Substitutions in a minibinder against a pyridoxamine 5'-phosphate oxidase domain protein

The binder covered a patch of β-strands and neighbouring loops on its target, a pyridoxamine 5'-phosphate oxidase N-terminal domain-containing protein from Pseudonocardiaceae. The strands offered mostly uncharged side chains, while the loops carried both acidic and basic ones. All structures and binding effects described here came from computation rather than measurement.

Target sequence: MTANSGPAPRTLTDDELVELLGKQRFGVLATVKRSGHPHLSTVLYQWDAKERVIRVSTTADRLKARQIRANPRVALHVSGPDVWSFAAVEGDAELVETTDGPDLAPDRRLTITFPATRLYGTALDVGPQAGG

Starting binder sequence, 71 residues: SPPTIAELLAAMPDASPQQQARVLAPKVMRLAREAGPEEKEKVKAEIRRLYREDADKYGDVLNILLQLLSQ

Predicted complex (target, then binder):
Amino acid sequence: MTANSGPAPRTLTDDELVELLGKQRFGVLATVKRSGHPHLSTVLYQWDAKERVIRVSTTADRLKARQIRANPRVALHVSGPDVWSFAAVEGDAELVETTDGPDLAPDRRLTITFPATRLYGTALDVGPQAGG
Amino acid sequence: SPPTIAELLAAMPDASPQQQARVLAPKVMRLAREAGPEEKEKVKAEIRRLYREDADKYGDVLNILLQLLSQ
């Protein structure tokens, strides 16, 4: 990916982004440290396509939950099925307590919930499908 | 016999929680699809025990694995 090399990134349509989010299960959640630097963690997420909301289950003792209490700005990066595509979701998160029989020992199970205030992503058309 | 979650984690002493999840999640997803309720509950109990023992070390990956078994 040097100057004058390769195809340019293609912006994914909303339908392509929604499909990518619906087919993937893991992403990298970015939260904001007290220092202002991003904190990155791999998460299992759920995408609600109708409400355009990301949900991530966690517990109150995890660092990401404490960071969100201090700063609700979050982003989720979700890689596509190849290395050339991704979807990114930005929003302001809420922490919602979940008391329904948590499967983990901690009593303070939380759901990180944020709307897709921004949804964007790109791909490269580098294979046989580039012309079609 | 297949290794336990504890044995798999012990085999990766230098792995990050993210690397641990990448190795363990496929195995647990297969278990979630194929195992009966009794076997699933045994694995959930192991996850809960490991969380109580080593949450600082394994909590992030164990949260992911339990979610996979609970879906």

At the start, the binder's helix 2 lay against the target's F26 and T42. Helix 3 spanned the target's L44 and S57, its D61–K64 stretch and its loop around L104. Each step was made on the current lead, the best design up to that point, and compared with it.

Step 1. The Q67N change was predicted to hurt binding severely. In helix 3, the binder's Q67 had rested against the target's L44 and S57, and with asparagine no reliable binding arrangement emerged. Asparagine keeps the amide but is one carbon shorter, which suggested that reach mattered here. The starting design remained the lead.

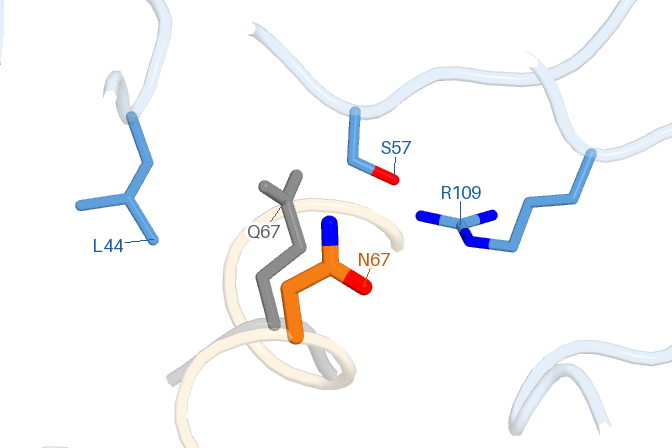
Q67N overlaid on the earlier design's pose, with the old side chain in gray, the new one in orange and the target's L44, S57 and R109 in blue. Throughout, dashed lines are the polar contacts of just the one model drawn; the text goes by what most predictions agree on, which may be fewer bonds.

Step 2. For D56A, the predicted binding outlook was negative. The binder's D56, in helix 3, had only grazed the target's R62, yet the alanine variant could not be placed with confidence. Losing a negative charge near that arginine may have contributed, although so faint a contact explained little. The substitution was dropped.

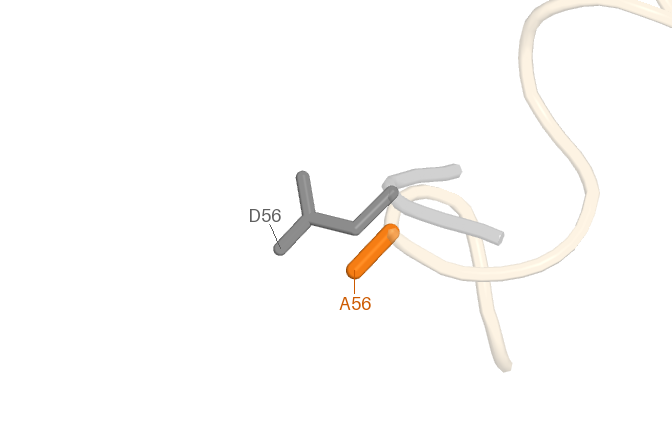
D56A overlaid on the earlier design's pose, with no target residue close enough to be drawn.

Step 3. With A21V, binding to the target was predicted to be better. The binder's A21, in helix 2, had made no lasting contact, whereas valine reached the target's T42. Its extra methyl groups probably filled a gap between the helix and the strand. This variant became the current lead.

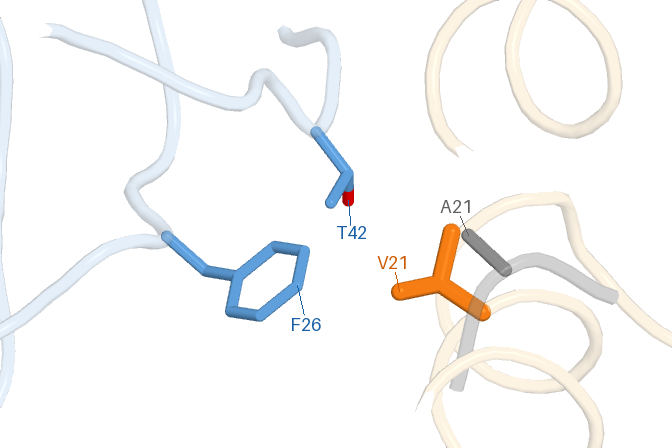
A21V beside the target's F26 and T42.

Step 4. The I64D variant looked, in the prediction, like a far worse binder than the current lead. The binder's I64, in helix 3, had sat in light contact with the target's F26, T42, V43 and L44. Aspartate left the complex without a dependable pose, probably because a carboxylate is costly to shield from water against such a nonpolar patch. I64 stayed.

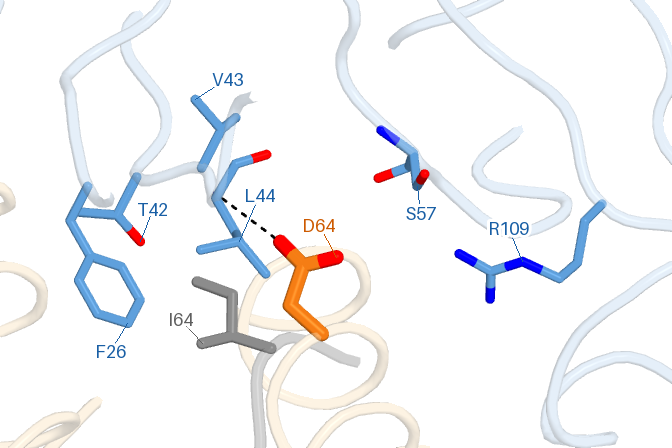
I64D with the target's F26, T42, V43, L44, S57 and R109.

Step 5. When D60S was introduced, the modelled complex was much weaker. The binder's D60, in helix 3, had formed salt bridges with the target's R62 and K64. Serine can donate and accept hydrogen bonds but has no charge to offer that basic pair, a plausible reason why the variant's placement became uncertain. D60 was kept.

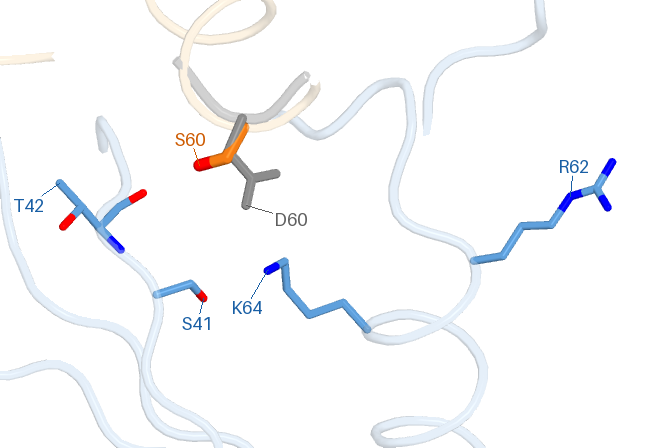
D60S with the target's S41, T42, R62 and K64.

Step 6. The Y51I change was predicted to hurt binding badly. In helix 3, the binder's Y51 had hydrogen-bonded to the target's T59 and D107 while lying against L104 and D107. No convincing complex was found with isoleucine. It is nonpolar but lacks the flat ring and the hydroxyl, so it presumably could not serve both packing and polar partners. The lead was unchanged.

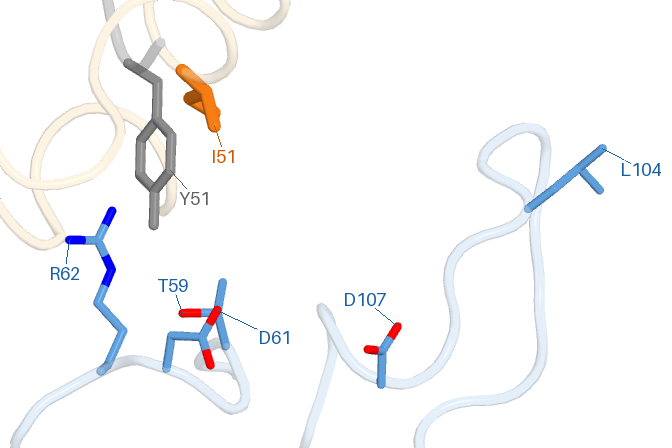
Y51I with the target's T59, D61, R62, L104 and D107.

Step 7. For L66D, the computed binding outlook was strongly negative. The binder's L66, in helix 3, had nestled against the target's loop residues P102 and L104, and the aspartate variant had no well-defined pose. The likely cost was replacing a hydrophobic contact with a charge, one that also lay near the target's acidic D103. The variant was set aside.

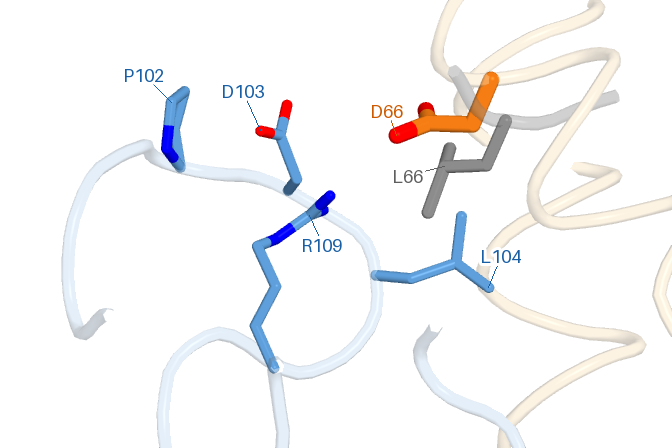
L66D with the target's P102, D103, L104 and R109.

Step 8. With Q67E, binding was expected to be poorer. In the current lead, the binder's Q67 touched the target's L44 and P102, while glutamate retained only L44. Elsewhere, the binder's Y51 traded its hydrogen bond to the target's D107 for one to D61. Glutamate matches glutamine in length, so together with step 1 this suggested a preference for both reach and a neutral end group. Q67 stayed.

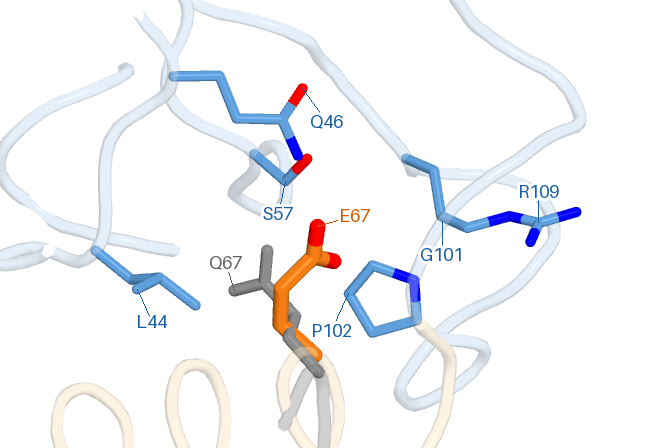
Q67E with the target's L44, Q46, S57, G101, P102 and R109.

Step 9. The R48G variant was predicted to be a worse binder than the current lead. From helix 3, the binder's R48 had hydrogen-bonded to the backbone of the target's D103, whereas glycine merely brushed L104. The binder's N63 also lost hydrogen bonds to the target's R109 and S57 backbone, and its Y51 again switched from the target's D107 to D61. Removing the long side chain probably loosened the hold on this loop, and glycine may also have made the helix less stable. R48 was retained.

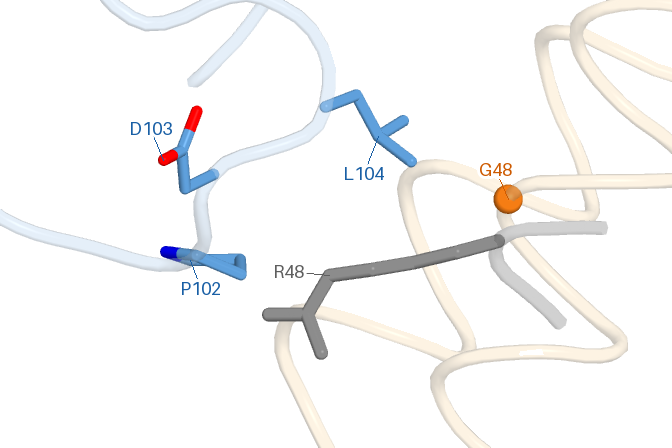
R48G with the target's P102, D103 and L104.

Step 10. When A25G and D60E were introduced together, the predicted complex was far weaker. The binder's A25, in helix 2, had leaned on the target's F26, and its D60 had paired with the target's R62 and K64. The double variant could not be positioned reliably. Glycine removed a contacting methyl group, while glutamate kept the charge but moved it outward. Either could have been responsible, and neither was carried forward.

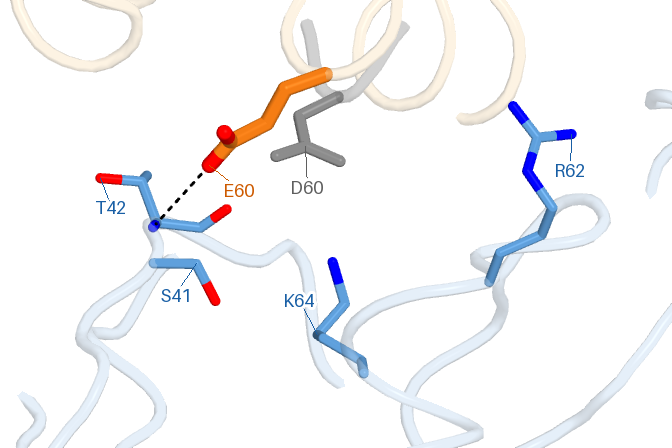
D60E with the target's S41, T42, R62 and K64.

Step 11. The L68K change was computed to hurt binding greatly. Near the end of helix 3, the binder's L68 had covered the target's F26 and L44. With lysine, no trustworthy arrangement was found. A charged amine probably suited those hydrophobic residues poorly, and the target's nearby R25 may have repelled it. The lead kept L68.

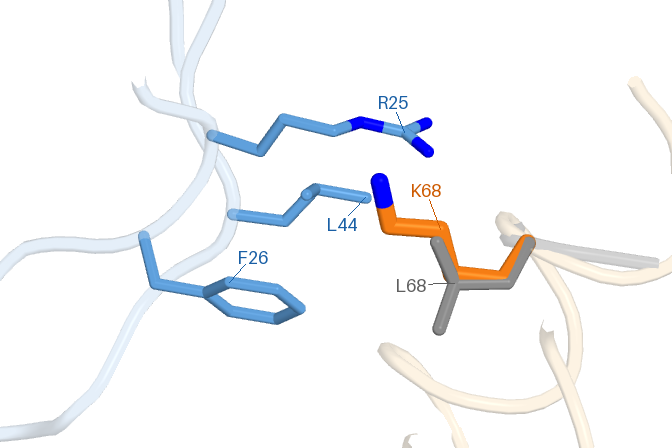
L68K overlaid on the earlier design's pose, with the target's R25, F26 and L44.

Step 12. For Q18M, the predicted binding outlook was positive. The binder's Q18, in helix 2, had only skimmed the target's T42, but methionine settled against F26, G27 and T42. A flexible nonpolar chain apparently fitted this surface better than an amide, helped by the room that the target's glycine leaves. The binder's Y51 gained hydrogen bonds to the target's D61 and R62 and lost the one to D107, while the binder's N63 lost its bond to the target's S57 backbone. Q18M joined A21V in the current lead.

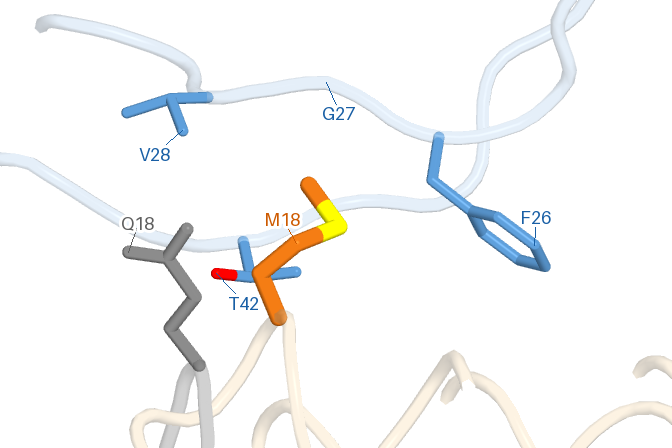
Q18M with the target's F26, G27, V28 and T42.

Step 13. With R48H and Y51E together, binding was predicted to be much poorer. The binder's R48 had bonded to the target's D103 backbone, and its Y51 had hydrogen-bonded to the target's D61 and R62 while resting on L104 and A105. The variant's pose was unresolved. Histidine lacks arginine's reach, and glutamate replaced a ring with a negative charge near the target's D61. Their effects could not be separated, and both were discarded.

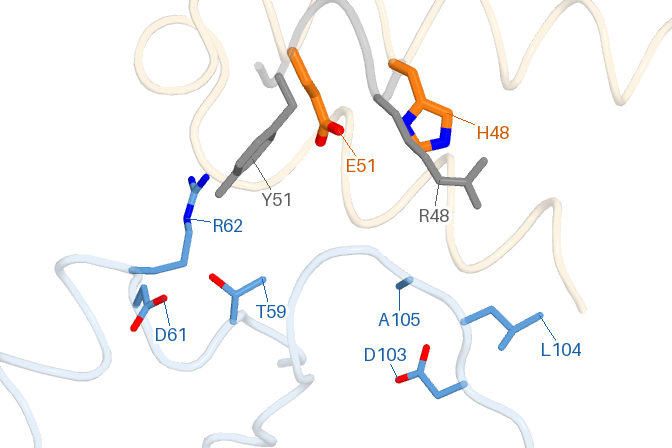
Y51E and R48H with the target's T59, D61, R62, D103, L104 and A105.

Step 14. The P17L variant was modelled as a far worse binder than the current lead. The binder's P17, in helix 2, had made only glancing contact with the target's T42, yet leucine gave no credible complex. That contact did not explain so large an effect. Proline may have helped shape the start of the helix, or leucine may have been too bulky. P17 stayed.

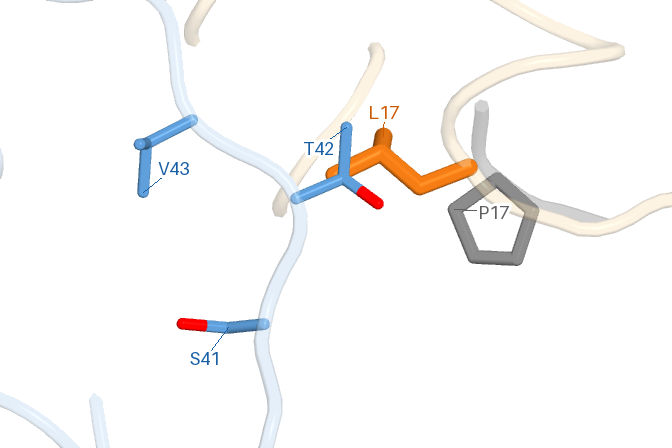
P17L overlaid on the earlier design's pose, with the target's S41, T42 and V43.

Step 15. When M29E and D54N were introduced together, the predicted complex was tighter. In helix 2, the binder's M29 had scarcely met the target's R25, whereas glutamate formed a salt bridge with it. The binder's position 54, in helix 3, had no persistent target contact before or after, and its I64 lost contact with the target's F26. The new charge pair was a plausible explanation, but neither substitution was tested alone. Both entered the current lead.

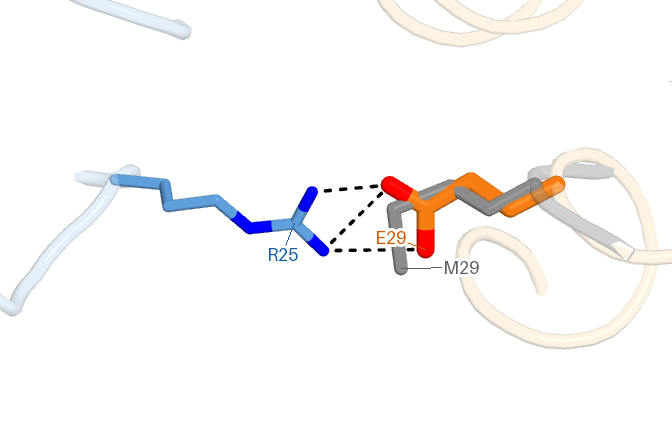
M29E beside the target's R25.

Step 16. The L66V change was predicted to help binding. Like leucine, the binder's V66 sat against the target's P102 and L104. The binder's I64 regained the target's F26, and its R48 exchanged the backbone hydrogen bond to the target's D103 for packing against that residue. Read alongside step 7, this suggested that the site favored a nonpolar group and that a smaller one let the helix seat more comfortably. V66 was carried forward.

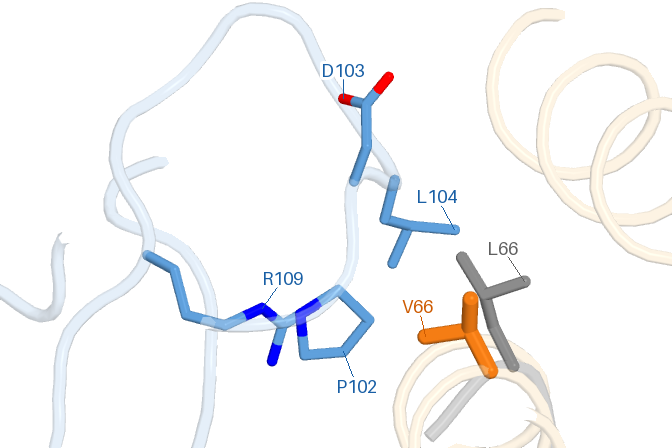
L66V with the target's P102, D103, L104 and R109.

Step 17. For L62V, the computed binding outlook was negative. The binder's L62, in helix 3, had lightly touched the target's L104, and valine no longer held any target contact. The binder's Y51 lost its packing against the target's D61 and its hydrogen bond to R62. Meanwhile, the binder's P17 moved against the target's T42, and its R48 recovered the bond to the target's D103 backbone. Leucine may have mattered indirectly, by supporting the binder's shape around Y51. L62 was kept.

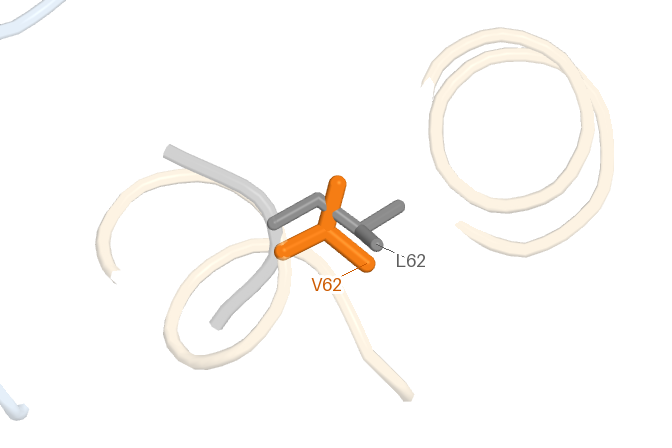
L62V, with no target residue close enough to be drawn.

Step 18. With Y51L and Q67D together, binding was expected to be far poorer. The binder's Y51 had hydrogen-bonded to the target's T59, D61 and R62 and lain against D61, L104 and A105, but leucine sustained none of this. The binder's Q67 gave up the target's L44 and S57 backbone, while D67 formed a salt bridge with the target's R109. The binder's R48 and N63 also came away from the target's L104, and the backbone of its A55 lost a hydrogen bond to the target's R62. The new salt bridge apparently did not offset these losses, though the blame could not be divided between the substitutions. Neither was adopted.

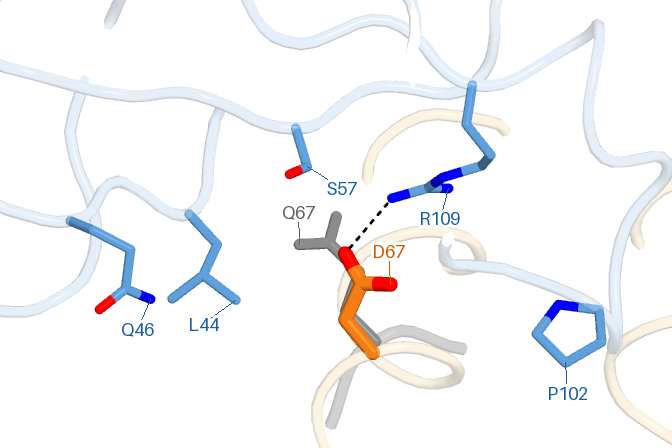
Q67D with the target's L44, Q46, S57, P102 and R109.

The best design overall was the lead from step 16, carrying Q18M, A21V, M29E, D54N and L66V. It was predicted to bind far better than the starting design, and its interface was modelled with confidence.

Final binder sequence: SPPTIAELLAAMPDASPMQQVRVLAPKVERLAREAGPEEKEKVKAEIRRLYRENADKYGDVLNILVQLLSQ

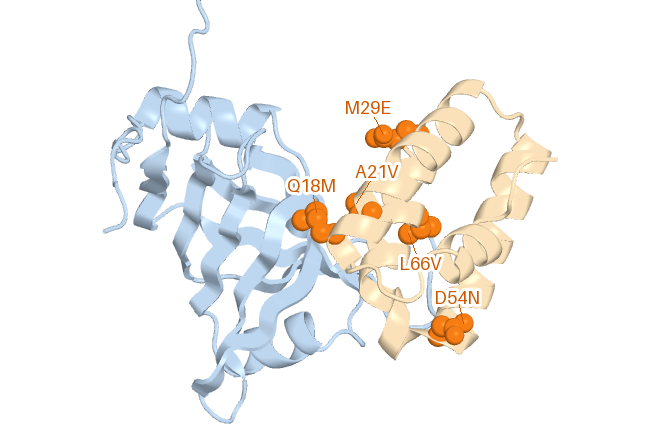
The whole final complex, with the target in pale blue, the binder in pale orange and the side chains that differ from the start as orange spheres.

Against the target's F26, G27, T42 and L44, the predictions favored nonpolar cover from the binder's M18, V21, I64 and L68, with A25 also touching the target's F26. At the target's P102 and L104, they favored a compact hydrophobic side chain, the binder's V66. Around these patches, they favored the binder's D60 facing the target's R62 and K64, its long R48 along the D103 loop, and its full-length, neutral Q67 by the target's L44 and S57. The binder's Y51 supplied both a ring for the target's L104 and hydrogen bonding for T59, D61 and R62, and no variant lacking it fared well. An acid at binder position 29 paired with the target's R25, although its benefit was seen only alongside D54N.

The predictions argued against charges at binder positions 64, 66 and 68, against shortening or charging Q67, and against removing the charge of D60 or the side chain of R48. They also favored leaving the binder's P17, D56 and L62 in place, even though each made only faint contact with the target.